Substitutions in a minibinder against a bacterial aldo-keto reductase

The target is a bacterial oxidoreductase of the aldo-keto reductase family.

Target sequence: MTIMRTLKLLSGQTIPVLGMGTWQMGERSHDFATEVAALRHGLDLGLSLIDTAEMYGEGGAEKVVAQAIANRRAEVFLVSKVYPHNASKRGAIAACERTLKRLNTDYLDLYLLHWRGSVPLAETLEAFQTLQQAGKIRSYGVSNFDVEDMEESARLKGGNEIVTNQVLYNLTRRGIEWDLLP

Starting minibinder: GNLLYSVTVPLYNKNGKFVMQLIIVKEEDSEVRVRVGKDSDGNPYFEVTITDDDGDEDIIVLSDFVARVLS

Modelled complex:
């Protein structure tokens, strides 16, 4: 067993520096067992962060994750995300409940707004605070936010508790060294 | 501050089929390098190096994961 390096979030939680993303999982039933096995192998090797979303496989990726983490939920730092069009005050609460049901767990370690849509951010942050107070998410953040979006969030109630902005940068595999630049 | 960022690295098996993403969590001022290849014995290796703004490096070896999941 390898002890995974962690970073400290503003919330006081620790988050593993390496994990597994589940984009494109849960789209085809014939891949289900293979996808579960891949996640379980990563967990066995110390990749204890799992990043999923309601969007991935239209809930299918969350069902793959549910199987992979069965009976080992406490080992996992679990991240999921809500669609912007589901992120209204009541909508984000309902979306989180559906995600928890698909994941077969009582809580998320981190819940993200997947990208900025037309719902006022104040509504989303209010829903996230409600979920946090209810113990359904431990912390929350955003994804794909630009500077103006981050500045707006900082002026809103609950915005100073945003712990992440998940900004995606993909490396192209070439069989040689890759570098990520800022 | 404590704002963290994520980097994704797509992983493919030997047949070129997408398998999953590797997620790397980093602080704003750190750099991430991924090395993929074979060692002198022909065994696959996969390393992630995280370099902070002081130049301190953490190296995380994922060769067993690659052998088990991507082969």
């Amino acid at each position: 067993m390898t002890i995974m390096r962690t970073l400290k979030l503003l919330s006081g939680q620790t988050i593993p520096v390496l994990g597994m993303g589940t984009w494109q999982m849960g789209e085809r039933s014939h891949d289900f067992a293979t996808e579960v096995a891949a996640l379980r192998h990563g967990l066995d090797l110390g990749l204890s962060l799992i990043d999923t979303a309601e969007m991935y496989g239209e809930g299918g990726a969350e069902k793959v994750v549910a199987q992979a983490i069965a009976n080992r939920r406490a080992e996992v730092f679990l991240v999921s995300k809500v669609y912007p069009h589901n992120a209204s005050k009541r909508g984000a609460i309902a979306a989180c409940e559906r995600t928890l049901k698909r994941l077969n767990t009582d809580y998320l370690d981190l819940y993200l707004l997947h990208w900025r849509g037309s719902v006022p951010l104040a509504e989303t942050l209010e829903a996230f605070q409600t979920l946090q107070q209810a113990g359904k998410i431990r912390s929350y953040g955003v994804s794909n936010f630009d500077v103006e979006d981050m500045e707006e969030s900082a002026r809103l109630k609950g915005g100073n508790e945003i712990v992440t902005n998940q900004v995606l940068y993909n490396l192209t595999r070439r069989g040689i060294e890759w570098d990520l630049l800022p | 501050g404590n704002l963290l960022y994520s980097v994704t690295v797509p992983l493919y098996n030997k047949n070129g089929k997408f398998v999953m993403q590797l997620i790397i969590v980093k602080e704003e001022d750190s750099e991430v390098r991924v090395r993929v290849g074979k060692d002198s014995d022909g065994n696959p290796y996969f390393e992630v190096t995280i370099t902070d703004d002081d130049g301190d490096e953490d190296i995380i070896v994922l060769s067993d994961f690659v052998a088990r999941v991507l082969s």

All structures and binding effects described here come from computation, and none has been measured.

The first mutant combines S6A and L22A, and its predicted affinity is essentially unchanged. Ala6, in the binder's first strand, rests against target Gln166 as serine did, while position 22, in the second strand, only grazes target Gly19 either way. Neither the hydroxyl nor the leucine appears essential. The starting sequence remains the working design.

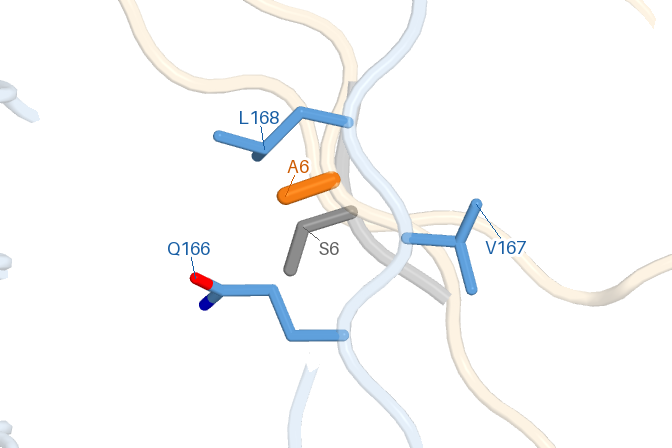
S6A beside target Gln166, Val167 and Leu168, with the old side chain in gray, the new one in orange and target residues in blue. The close-ups each come from a single predicted structure, whose polar contacts are dashed; some don't hold up in repeat predictions, and the text doesn't count them.

L3E with R68W is predicted to be tolerated. In the binder's opening loop, Leu3 lies against target Met150, Val163 and Thr164; glutamate leaves that patch and hydrogen bonds to target Asn165. In the binder's helix, Trp68 keeps arginine's contact with target His41 and adds Ala38. Gains and losses may cancel, and neither substitution is kept.

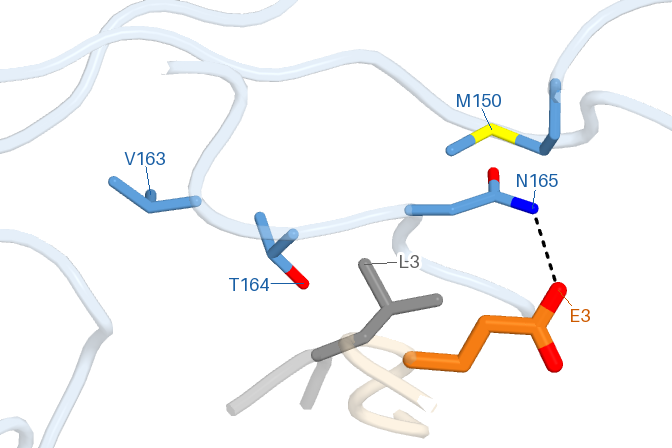
L3E with target Met150, Val163, Thr164 and Asn165.

A mutant carrying V9M, I23N and R68Y scores level with the working design. Binder Met9 meets target Leu171 as valine did. In the second strand, Asn23 retains the backbone hydrogen bond to target Gly19 but loses isoleucine's packing on Gly21 and Asp51. Binder Tyr68 adds a hydrogen bond to the backbone of target Ala38, possibly compensating. The working design stands.

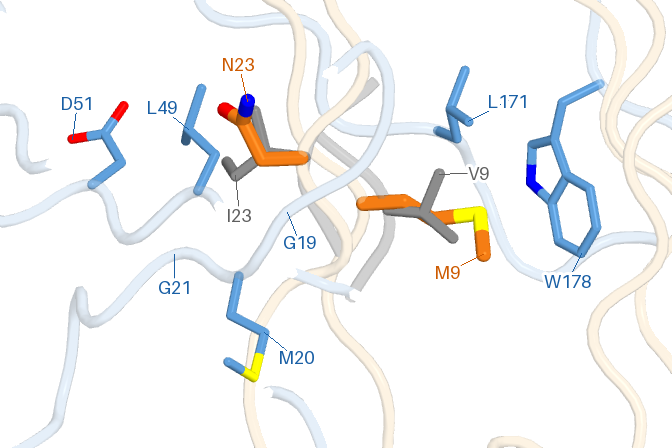
I23N and V9M among target Gly19, Met20, Gly21, Leu49, Asp51, Leu171 and Trp178.

With I23V and V32P, predicted affinity falls. The shorter binder Val23 no longer reaches target Met20 or Gly21. In the third strand, Pro32 loses valine's packing and backbone hydrogen bond with target Leu180 and leans on Tyr169, and the binder shifts on the target. Proline lacks an amide hydrogen and fits strands poorly, which makes it a plausible culprit. Both are dropped.

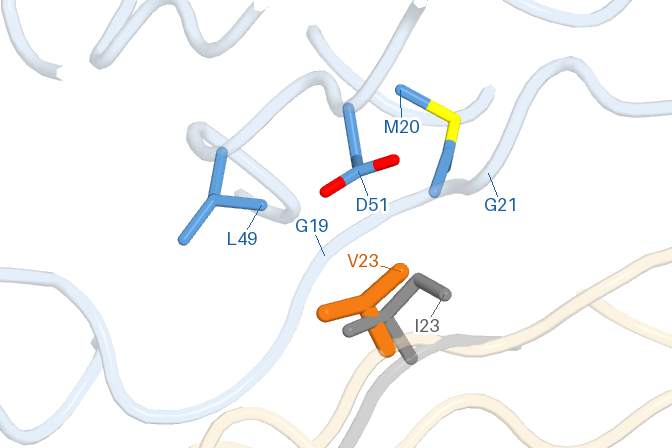
I23V with target Gly19, Met20, Gly21, Leu49 and Asp51.

Q21L, I24T and R68K together make the binder far less likely to bind, by the model. Beforehand, binder Gln21 sits against target Gly21 and Trp23, Ile24 against Leu18, and Arg68 against His41. The mutant cannot be placed reliably on the target, so no new contacts explain the loss, and it is discarded.

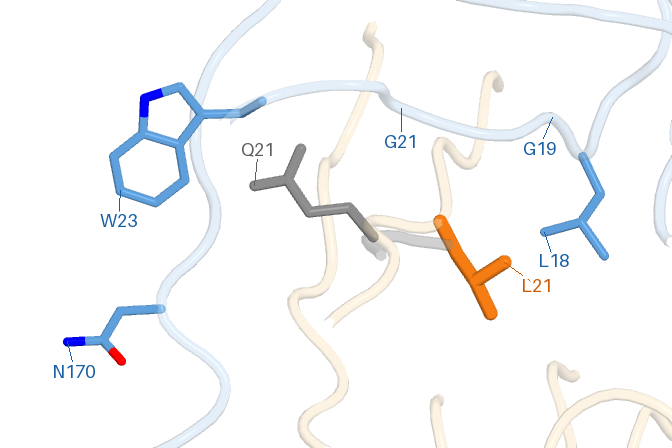
Q21L with target Leu18, Gly19, Gly21, Trp23 and Asn170.

Predicted affinity holds steady under Y5Q, V36L and V69I. Binder position 5 is at the fringe of the interface with either side chain, and Leu36 takes over valine's contact with target Trp178. In the helix, Ile69 keeps target His41 but loses Ala38. The swaps at 36 and 69 preserve hydrophobic character, which may explain the tolerance. None is carried forward.

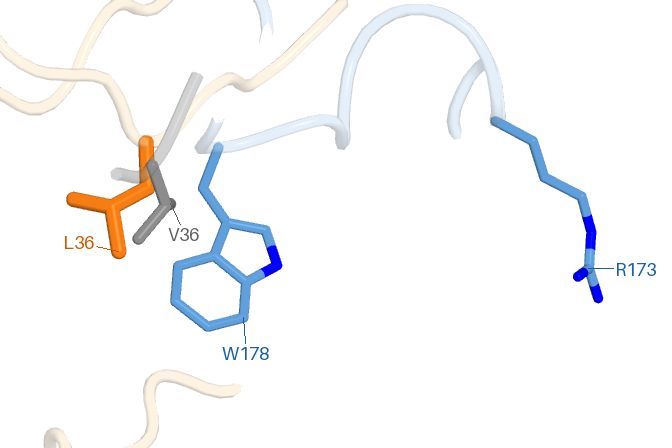
V36L near target Arg173 and Trp178.

The pair L3K and L22K is predicted to be severely damaging. It puts positive charges where binder Leu3 covers the patch around target Met150 and where Leu22 skims target Gly19. Charge may be costly at one of these sites, but no dependable complex emerges to show which. The working design is unchanged.

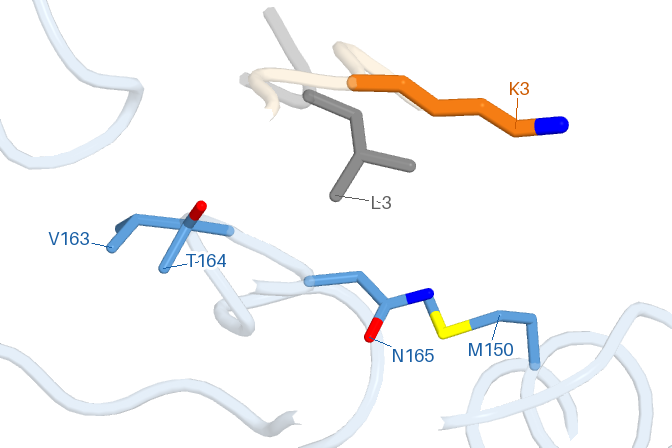
L3K with target Met150, Val163, Thr164 and Asn165.

The mutant with L3A, E31A and F65Y scores below the working design. Binder Ala3 gives up the Met150 patch on the target, and Ala31, in the third strand, loses touch with target Pro182. In the helix, Tyr65 keeps phenylalanine's contacts with target Gly42, Leu45 and Leu47 and adds His41. Lost packing could account for the decline, although the hydroxyl may also be unwelcome on this nonpolar surface. All three are set aside.

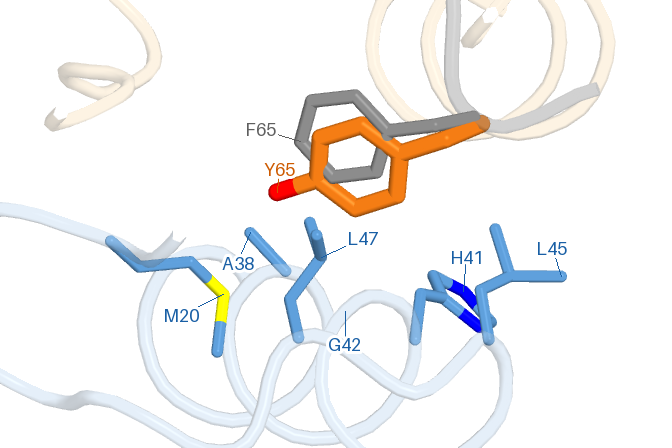
F65Y among target Met20, Ala38, His41, Gly42, Leu45 and Leu47.

For S6I, Q21L and D58E, predicted affinity is higher. Where serine touched only target Gln166, binder Ile6 also packs against Thr164, and its backbone hydrogen bonds to Asn165 and Val167. Isoleucine favors strand geometry and may help the two chains pair. Binder Leu21 keeps its backbone bond to target Gly21, and Glu58, in the fifth strand, preserves the salt bridge to target Arg5. The credit cannot be divided, but Q21L is evidently compatible with a good design. This mutant becomes the working design, even though binder Val32 loses its backbone bond to target Leu180.

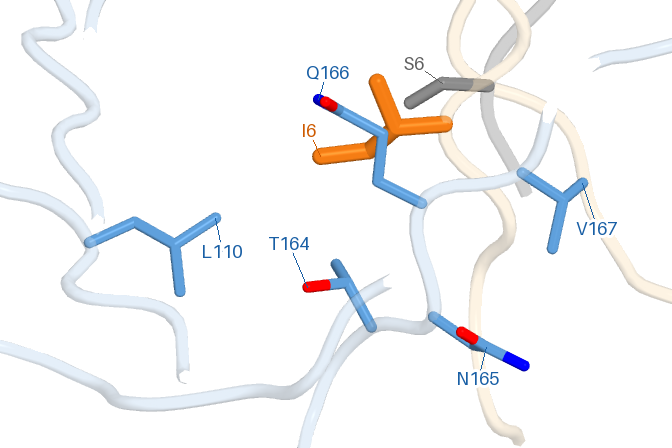
S6I with target Leu110, Thr164, Asn165, Gln166 and Val167.

Predicted affinity drops sharply with L4V, I6V and I24A. In the binder's first strand, Val4 loses target Leu7 while picking up Thr164, and Val6 loses the backbone bond to target Asn165. Binder Ala24 scarcely reaches target Leu18, which isoleucine packed against. Shrinking three hydrophobic side chains together probably loosens the fit, and none is retained.

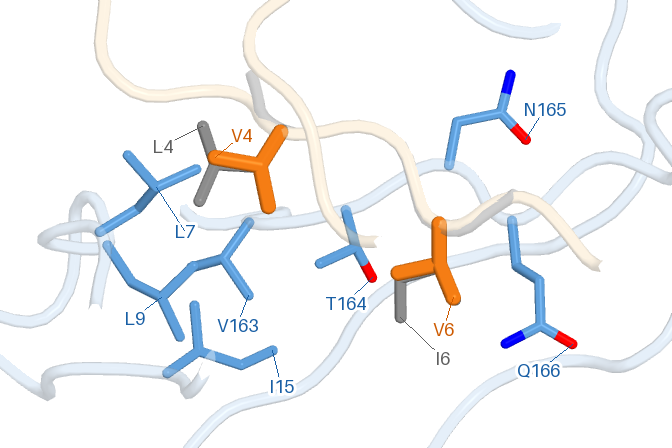
L4V and I6V with target Leu7, Leu9, Ile15, Val163, Thr164, Asn165 and Gln166.

I24T with V32P is less likely to bind than the working design, by the model. The binder shifts, moving position 24 from target Leu18 to Ile15 and Val17, where threonine forms a backbone hydrogen bond. Binder position 32 hardly meets the target before or after, so any harm from proline is probably indirect, through the shape of its strand. The pair is rejected.

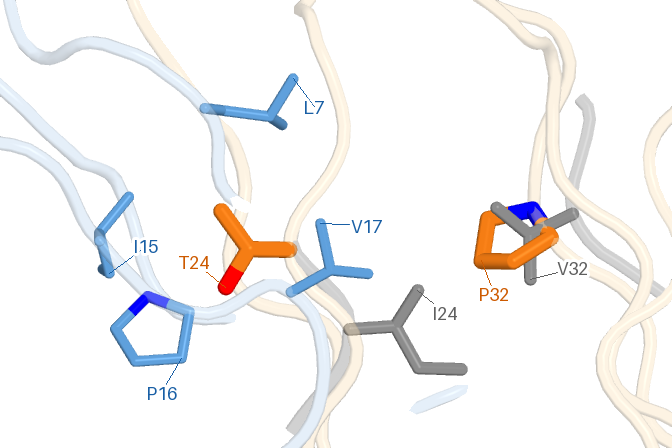
I24T and V32P, with the old binder laid onto the new pose, and target Leu7, Ile15, Pro16 and Val17.

Combining I6L and V32D gives a lower predicted affinity. Binder Leu6 keeps isoleucine's contacts and adds target Val79, while Asp32 has no lasting contact with the target. Elsewhere, binder Ile24 comes away from target Leu18. Aspartate, like proline, is a poor strand former and may unsettle the sheet, though its effect is not isolated. The working design stays.

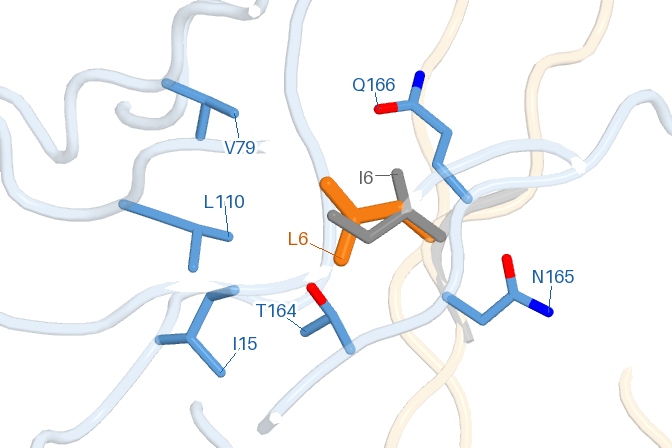
I6L with target Ile15, Val79, Leu110, Thr164, Asn165 and Gln166.

L3M with R33E is predicted to be advantageous. Binder Met3 still covers target Met150, Val163 and Thr164, trading Ile162 for Asn165, and its flexible nonpolar chain may suit that surface. Position 33, in the binder's third strand, makes no steady target contact as arginine or glutamate, so contacts cannot explain any part it plays. Both substitutions enter the working design.

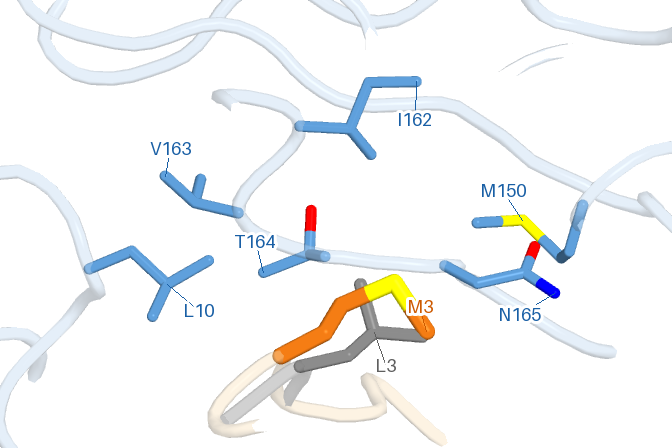
L3M with target Leu10, Met150, Ile162, Val163, Thr164 and Asn165.

The mutant with V19F and V32P scores below this working design. Binder Phe19, in the second strand, packs against target Met20, whereas valine only brushed Met25. The backbone of binder Pro32 gains a hydrogen bond to target Tyr169. However, the binder's own Met20 loses both target methionines, and its Val9 loses target Leu171. These losses may outweigh the gains, and neither substitution is kept.

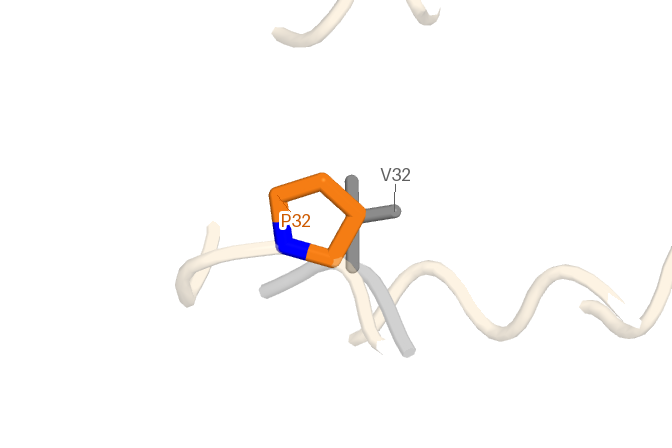
V32P, with no target residue close enough to be drawn.

With T8S and V32P, predicted affinity is much lower. In the binder's first strand, Ser8 replaces threonine's packing on target Gln166 with a hydrogen bond and pairs with the backbones of Val167 and Tyr169. Binder Pro32 settles against target Tyr169. Meanwhile binder Met20, Lys38 and Leu62 lose target Met25, Leu181 and Leu18, respectively. New polar contacts apparently fail to repay the lost packing, and the mutant is discarded.

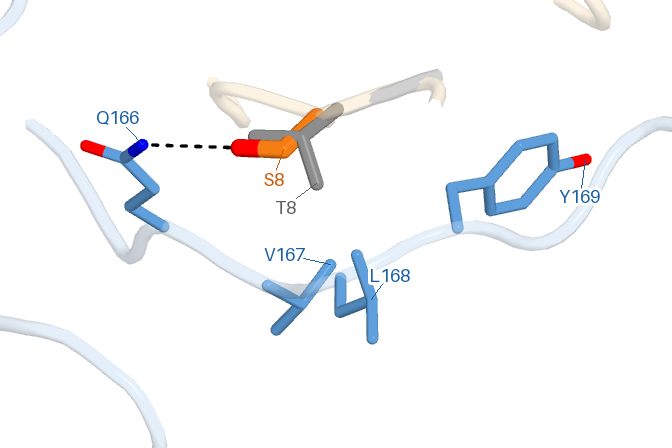
T8S with target Gln166, Val167, Leu168 and Tyr169.

The best design overall carries L3M, S6I, Q21L, R33E and D58E. It scores far above the start, and its interface is predicted with confidence.

Final sequence: GNMLYIVTVPLYNKNGKFVMLLIIVKEEDSEVEVRVGKDSDGNPYFEVTITDDDGDEEIIVLSDFVARVLS

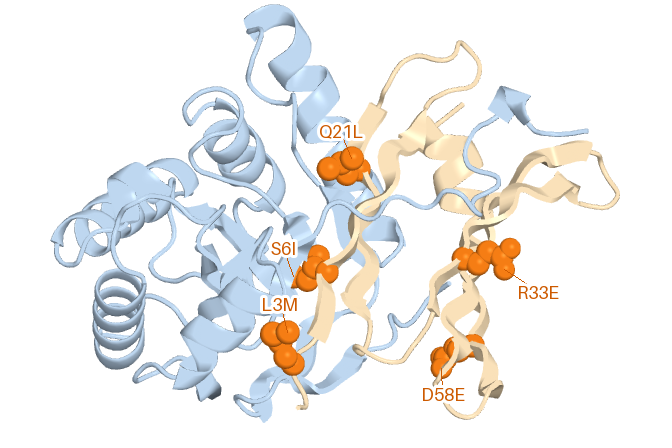
The whole final complex, with the target in pale blue, the binder in pale orange and side chains that differ from the start as orange spheres.

Against this target, the predictions favor backbone pairing reinforced by hydrophobic side chains. Binder Leu4 and Ile6 pair with target Val163, Asn165 and Val167, while binder Leu21, Ile23 and Val25 pair with target Gly21, Gly19 and Val17. The best design also places methionine at binder position 3 against target Met150, isoleucine at 24 against Leu18, phenylalanine at 65 against Leu45 and Leu47, and an acidic residue at 58 beside Arg5. Binder Val66 and Leu70 cover target Trp178. Binder positions 5, 9, 36 and 69 appear more accommodating, and 68 accepts aromatic rings.

The predictions argue against shrinking binder positions 4, 6 and 24 together, and against lysines at 3 and 22 together. They also favor keeping Val32 and Ile24: every mutant with proline or aspartate at 32, or a smaller residue at 24, scores lower, although each carries other substitutions too.